The target is a DUF3168 domain-containing protein from Erysipelotrichales.

Target sequence: MLLGDIKQHLQTITECPDWSIGCIHSDQPKSIAVLGKQGVLQAAQSYEQSYASKTIELVIRWNEEAEAEQTAQQLYDFFLAQPDTIGTWNIVQCALPYDTPVNMQPLPDNGMEYHIEVMITYRKGE

Starting minibinder sequence: QRRRSRLRQAREFLEILAIFLEFYAERRRYDAANPDSPPNRGRRLRSFTTAQAVRILRRILRQ

Here is the predicted structure of the unmutated complex.
Amino acid sequence: MLLGDIKQHLQTITECPDWSIGCIHSDQPKSIAVLGKQGVLQAAQSYEQSYASKTIELVIRWNEEAEAEQTAQQLYDFFLAQPDTIGTWNIVQCALPYDTPVNMQPLPDNGMEYHIEVMITYRKGE
Amino acid sequence: QRRRSRLRQAREFLEILAIFLEFYAERRRYDAANPDSPPNRGRRLRSFTTAQAVRILRRILRQ
């Protein structure tokens, strides 16, 4: 399952003028970045034959506080609801380590930045 | 043939469960070592629950 598959699905549930993969577009007033996250758990996946796990981070940057929180909460709630599929991929579990989108430092223009970390376990090779 | 399928599913369940348990344990260790970092502000760690384990098992058994 590619970061692009995740981004494409999230674009159907959240309106945003700027989406990125693998980088943050800090020059945009409203942006959502989909980042791959390396971690200890990636090394543990070598034994899987039918399933894989991917840890991602969403970075929601908005120039308006209430909209930033609302957008981040919408994306968080999508994973919390434990979707059966993302794109064409069959999902086993979405693991959310925190109970809310993580609020980062305020942006200079009264904007906000929220992070959502999720580990997605999905069926391989279908 | 069904017995072999069930043994594989049981192994897969235990493997996936181990990954999720380690995921939460690592985050707990990280937060304990980094109490003042920006990722810690305004949030609480979630725990792995029985409901999550049951969902994982049900989704594996759908095959």

All structures and outcomes here were computed, not measured, with each design judged at its predicted interface.

The first variant changed the binder's loop residue Pro39 to Glu and Ile56, in its second helix, to His. Pro39 had grazed the target's Val102 and Met104, while Ile56 had rested against its Val92 and Gln93. The pair was predicted to weaken binding, so the starting design remained the running best. Glu39 reached the target's Tyr98 and Met104, but His56 only brushed its partners. Losing a snug hydrophobic contact may have been the cost, though neither edit was tested alone.

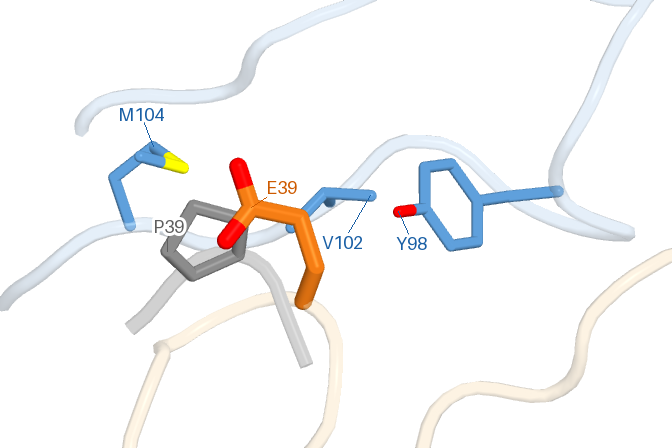
Pro39 to Glu near the target's Tyr98, Val102 and Met104, with the old side chain gray, the new one orange and target residues blue. These views use one predicted model apiece and draw its polar contacts as dashes; some don't hold up in repeat predictions, and the text doesn't count them.

Next came Leu45 to Pro, at a binder loop position that had leaned on the target's Tyr98. Predicted binding was unchanged, and the edit was set aside. Proline made only glancing contact with the target's Pro97 and Tyr98, suggesting that the leucine's packing was dispensable.

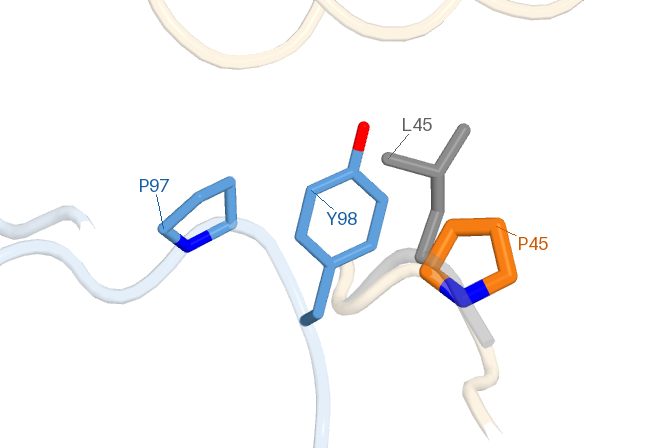
Leu45 to Pro beside the target's Pro97 and Tyr98.

In the binder's first helix, Phe20 to Tyr was paired with Tyr30 to Glu. Phe20 had sat against the target's strand residues Gln93, Ala95, Met119 and Thr121, whereas Tyr30 had made no lasting contact. This variant came out ahead in the prediction and became the running best. Tyr20 kept the packing and added hydrogen bonds to the target's Thr121 and the backbone of Gln93, while Glu30 stayed off the interface. A hydroxyl finding polar partners is a plausible explanation, but the two edits' effects cannot be separated.

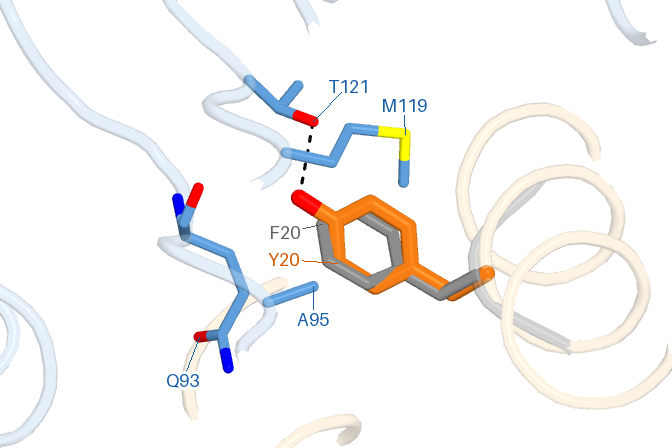
Phe20 to Tyr among the target's Gln93, Ala95, Met119 and Thr121.

The following variant took the binder's Ile19 to Leu and Arg44 to Glu. Ile19, in the first helix, had touched the target's Leu41 and Met119, and Arg44, in the loop, had lain against its Asp99 and formed backbone hydrogen bonds with it. The prediction showed neither gain nor loss, and neither edit was kept. Both new residues reproduced the old contacts. Reversing a charge beside an aspartate was probably tolerated because position 44 held on through its main chain.

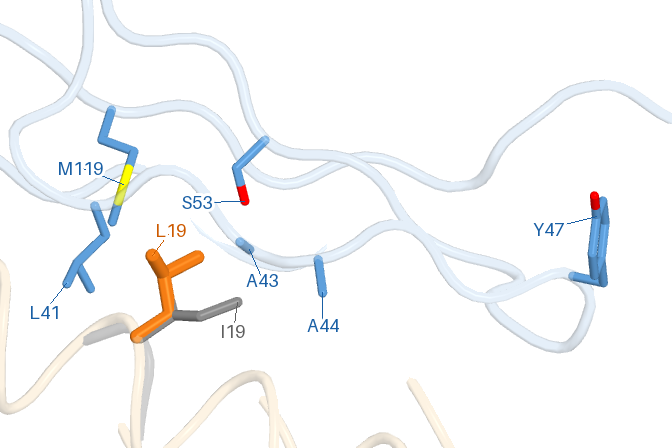
Ile19 to Leu near the target's Leu41, Tyr47 and Met119.

Position 20 of the binder was then edited by itself, Tyr20 to His. The tyrosine had spanned the target's Gln93, Ala95, Met119 and Thr121, hydrogen bonding to Gln93 and Thr121. Histidine gave a better predicted binder, which became the running best. It kept contact with Gln93 and Met119 but lost the hydrogen bonds, so these were evidently not essential. Nearby, the binder's Tyr24 settled against the target's Leu96 and bonded to its backbone. A smaller ring may have let the helix seat better, although that Tyr24 bond had also appeared in earlier variants with no predicted gain.

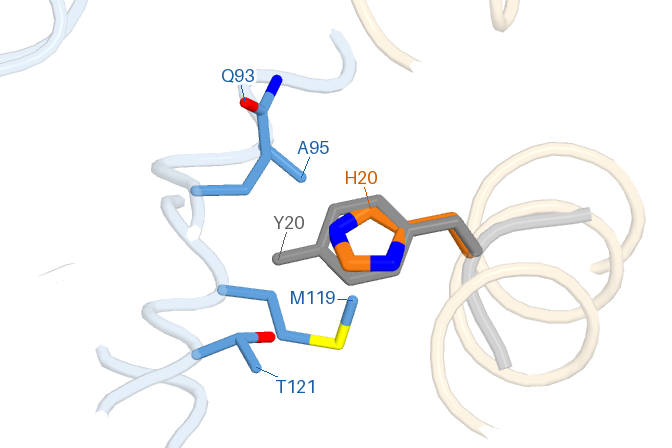
Tyr20 to His, with the target's Gln93, Ala95, Met119 and Thr121.

Glu12 to Gln and Arg27 to Trp both altered the binder's first helix. Glu12 had hydrogen bonded to the target's Ser50 and touched Tyr51. Arg27 had lain over the target's Pro97 and formed a salt bridge with Glu117, close to the like-charged Lys37. Predicted binding held level, and the running best stood. Gln12 kept only the Tyr51 contact, while Trp27 covered Pro97, Tyr98 and Glu117. Broader packing and relief from charge repulsion may have offset the lost polar bonds.

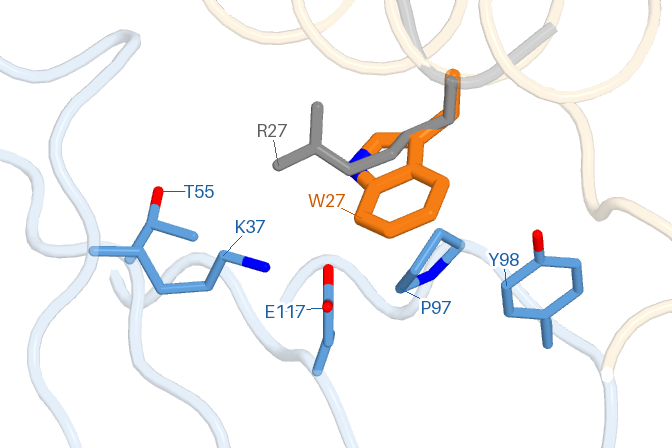
Arg27 to Trp near the target's Lys37, Pro97, Tyr98 and Glu117.

Another variant combined the binder edits Ile19 to Leu and Leu45 to Gln, at residues then touching the target's Met119 and Tyr98, respectively. It came out neither ahead nor behind in the prediction and was not adopted. Each replacement kept its partner, while the binder's Pro38 took over from Arg43 against the target's Tyr98 and Val102. The loop seemed able to cover this patch in more than one way.

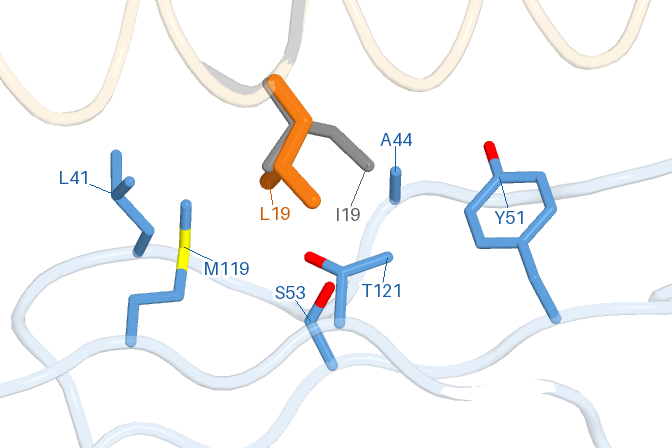
Ile19 to Leu, with the target's Leu41, Tyr51 and Met119.

Two binder side chains were then shortened, Glu22 to Asp in the first helix and Arg46 to Ala in the loop. Glu22 had touched the target's Leu41. Arg46 had stretched along the target from Leu96 to Asp99, bonding to the backbones of Leu96 and Pro97. Predicted binding was unchanged, and both edits were dropped. Asp22 fell out of contact, but Ala46 retained the Tyr98 contact and the main-chain hydrogen bond to Pro97. That bond, which needs no long side chain, may be what matters most here.

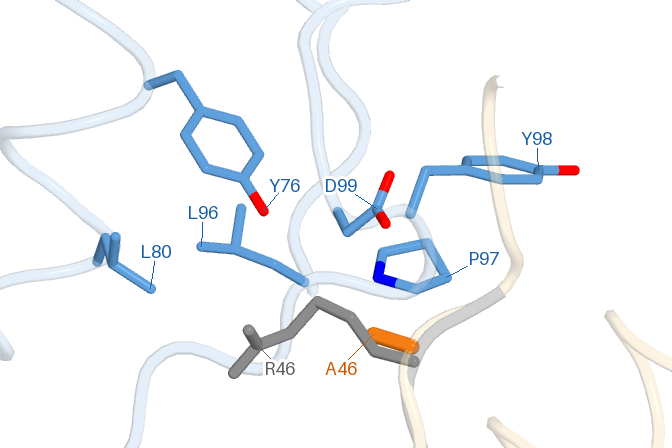
Arg46 to Ala alongside the target's Leu96, Pro97, Tyr98 and Asp99.

Ser47 to Gly changed a binder loop residue with no stable target contact. The edit made no appreciable difference to predicted binding and was left out. Glycine made no contact either, and any added flexibility appeared to cost little.

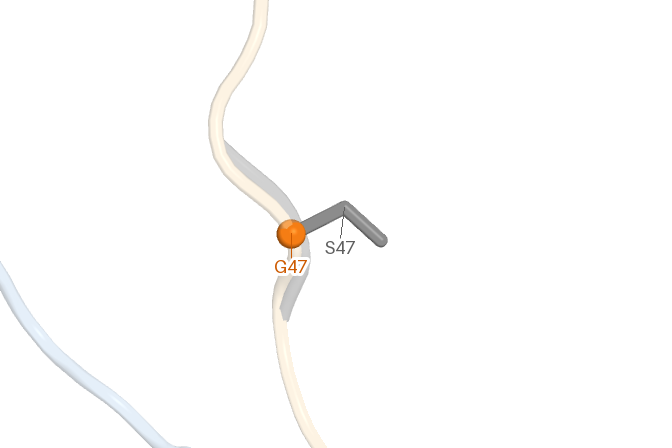
Ser47 to Gly, with no target residue near enough to draw.

Arg44 to Tyr and Arg46 to Tyr replaced the binder loop residues whose main chains bonded to the target's Asp99 and Pro97. The result was a predicted loss, leaving the running best in place. Both tyrosines touched the target's Tyr98, but the backbone hydrogen bonds were gone. Since Glu44 and Ala46 had each preserved main-chain pairing, the likely problem was that one or both bulky rings displaced the loop.

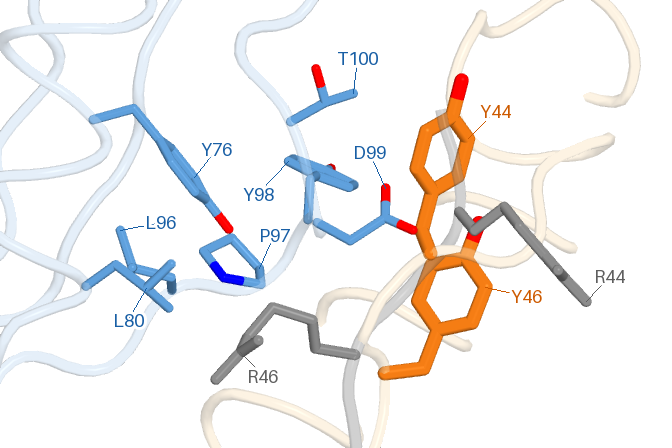
Arg46 to Tyr and Arg44 to Tyr around the target's Pro97, Tyr98 and Asp99.

Also in the binder's loop, Pro39 to Val was tried with Arg43 to Asn. Pro39 had no consistent partner at this stage, and Arg43 had rested on the target's Tyr98 and Val102. Predicted binding stayed about the same, so neither edit went forward. Val39 skimmed Tyr98 and Asn43 retained Val102, suggesting that the long arginine was not required.

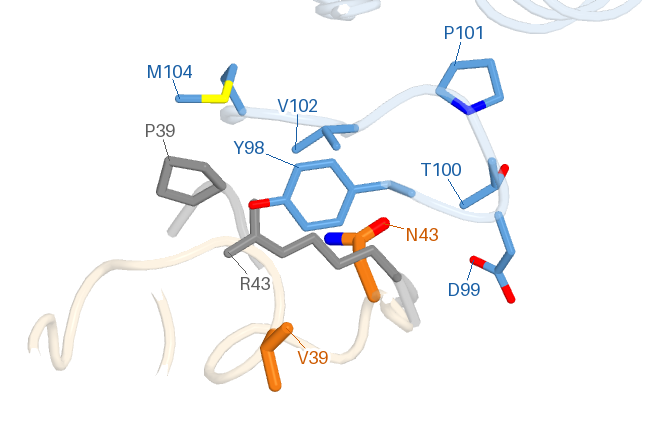
Arg43 to Asn and Pro39 to Val near the target's Tyr98, Val102 and Met104.

Ile16 to Leu altered a residue in the binder's first helix that had nestled against the target's Tyr51 and Thr121. The variant tied with the running best in the prediction and was passed over. Leucine met the same partners, so this site appeared to accept either branching pattern in a hydrophobic side chain of this size.

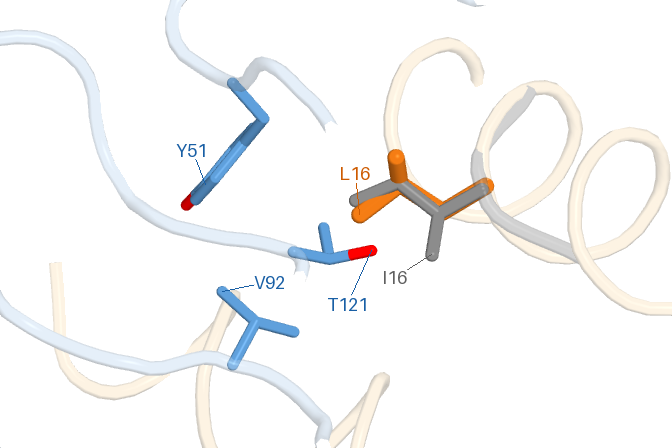
Ile16 to Leu beside the target's Tyr51 and Thr121.

Further along that helix, the binder's Phe23 to Met was combined with Arg27 to Asp. Phe23 had covered the target's Ala95, Pro97, Glu117 and Met119, and Arg27 had formed the salt bridge to Glu117. This was a far poorer predicted binder and was rejected. It could not be placed reliably on the target, so there were no new contacts to interpret. Losing the salt bridge alone seems an insufficient reason, since Trp27 had been tolerated. Removal of the flat aromatic ring, a negative charge near Glu117, or both may have been responsible.

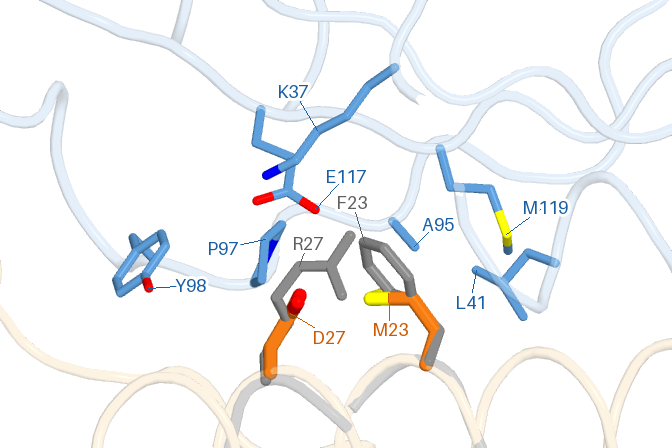
Phe23 to Met and Arg27 to Asp, with the target's Ala95, Pro97, Glu117 and Met119.

Tyr24 to His and Arg27 to Lys changed the same region of the binder. Tyr24 had lain along the target's Ala95, Leu96 and Pro97, bonding to the Leu96 backbone, while Arg27 had paired with Glu117. Predicted binding was essentially unchanged, and the running best was retained. His24 made only faint contact, but Lys27 preserved the salt bridge, and the binder's His20 gained a hydrogen bond to the target's Thr121. That bond may have made up for the looser fit at position 24.

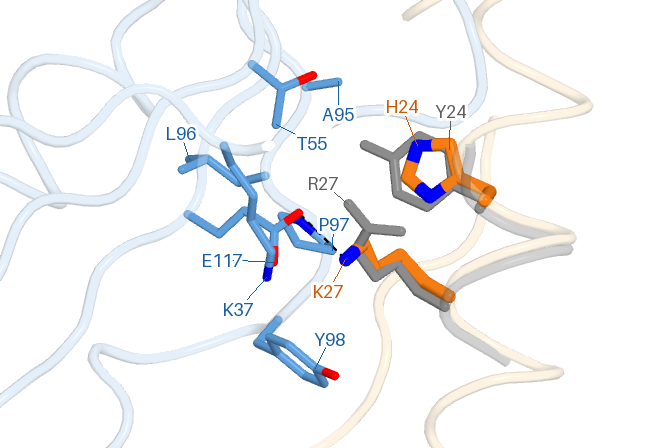
Arg27 to Lys and Tyr24 to His near the target's Leu96, Pro97 and Glu117.

The binder's two ends were edited with Gln1 to His and Gln63 to Arg. Gln1 had been clear of the target, and Gln63 had touched its Arg123. No predicted gain or loss followed, and the edits were discarded. His1 remained free, and Arg63 left Arg123 to graze the target's Glu126, consistent with the terminal side chains contributing little.

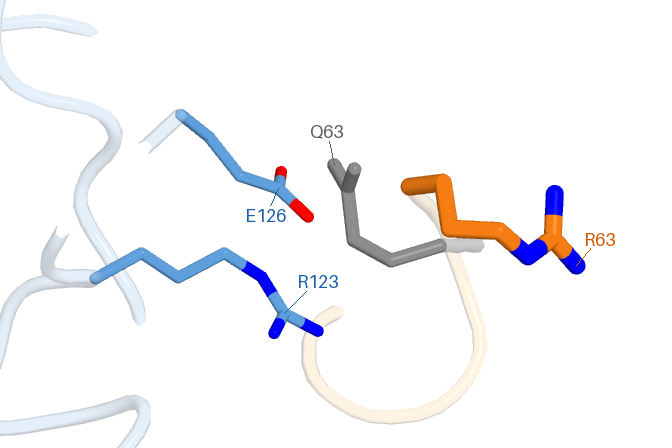
Gln63 to Arg, with the target's Arg123 and Glu126.

Arg43 to Ala was then paired with Leu45 to Pro in the binder's loop. Both old residues had touched the target's Tyr98, and Arg43 had also reached Val102. The combination was predicted to strengthen binding and became the running best. Ala43 stayed against Tyr98 and Pro45 brushed Pro97 and Tyr98, while the binder's Asp31 and Pro38 closed in on Tyr98, with Pro38 also meeting Val102. A less crowded, stiffer loop may have fitted better. However, similar contacts had arisen with Gln45 without a predicted gain, so they do not fully explain the result. Pro45 alone had been neutral in the starting design, and Ala43 was never tested alone.

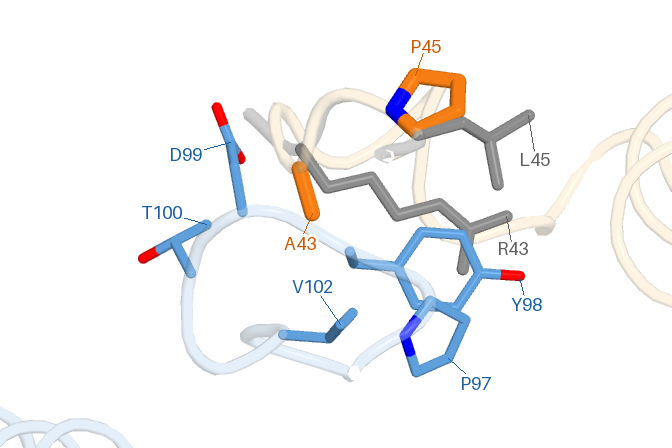
Arg43 to Ala and Leu45 to Pro by the target's Pro97, Tyr98 and Val102.

One variant joined Tyr24 to Phe with Arg55 to Ala, in the binder's first and second helices, respectively. Tyr24 had packed along the target's Ala95, Leu96 and Pro97 with a hydrogen bond to Leu96, and Arg55 had touched its Gln82. Predicted binding did not shift appreciably, and neither edit was carried forward. Phe24 kept the packing without the bond, and Ala55 just reached the target's Gln93. Both the hydroxyl and the arginine therefore looked expendable.

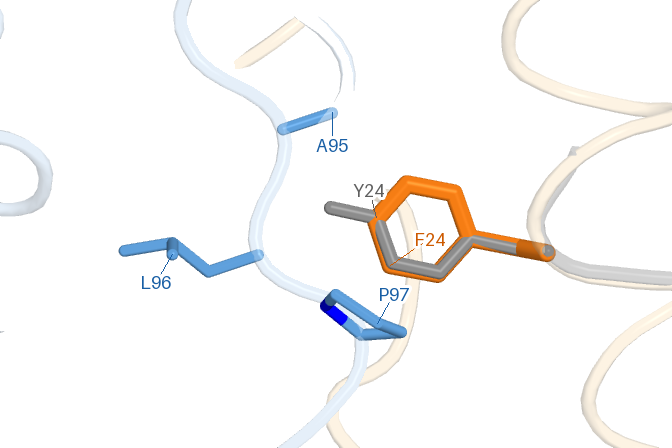
Tyr24 to Phe against the target's Ala95, Leu96 and Pro97.

Ala43 to Leu and Arg46 to Val put branched side chains into the binder's loop. Ala43 had touched the target's Tyr98, and Arg46 had run from Leu96 to Asp99, bonded to the backbones of Leu96 and Pro97. The variant came out level in the prediction and was not kept. Leu43 shifted to the target's Thr100 and Val102, while Val46 preserved the main-chain bond to Pro97, again suggesting that backbone pairing mattered more than the arginine.

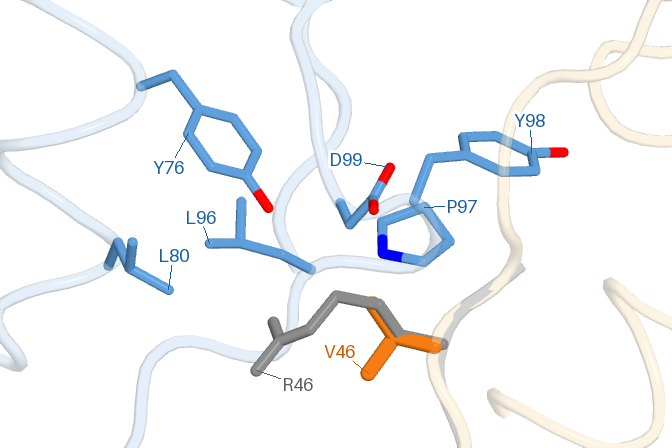
Arg46 to Val along the target's Leu96, Pro97, Tyr98 and Asp99.

The best design overall carried Phe20 to His (by way of Tyr), Tyr30 to Glu, Arg43 to Ala and Leu45 to Pro. It was a far better predicted binder than the start, with a confidently modelled interface.

Final sequence: QRRRSRLRQAREFLEILAIHLEFYAERRREDAANPDSPPNRGARPRSFTTAQAVRILRRILRQ

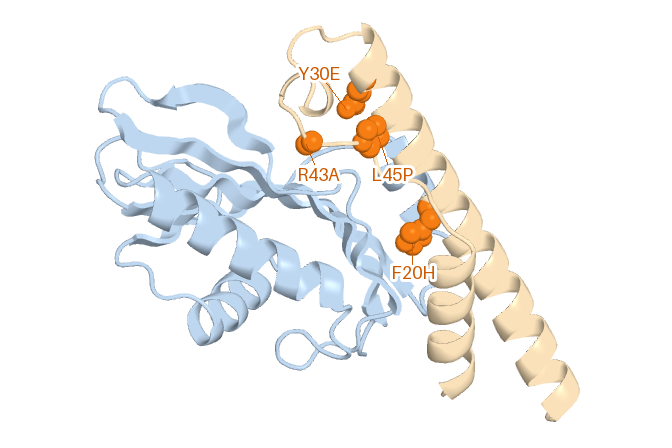
The final complex, with the target pale blue, the binder pale orange and side chains that differ from the start shown as orange spheres.

For this target, the predictions favor a first helix that lays hydrophobic side chains across the target's strands: Ile or Leu at binder positions 16 and 19, near the target's Tyr51, Thr121 and Met119, and Phe23 over its Ala95, Pro97 and Met119. Binder position 20 did best with the compact, polar ring of His, and position 24 accepted Tyr, Phe or His. Position 27, facing the target's Glu117, tolerated Arg, Lys or Trp. Combining Asp there with Met23 is the clearest thing to avoid.

In the binder's loop, the predictions favor preserving the main-chain hydrogen bonds from positions 44 and 46 to the target's Asp99 and Pro97. Several side chains allowed this, but paired tyrosines did not. Ala43 with Pro45 was the preferred combination beside the target's Tyr98. In the second helix, the safer choice is to keep the hydrophobic Ile56 against the target's Val92, avoiding His56 with Glu39. The binder's Arg59 and Arg62 formed salt bridges with the target's Asp84 and are also sensible to retain, though neither was varied.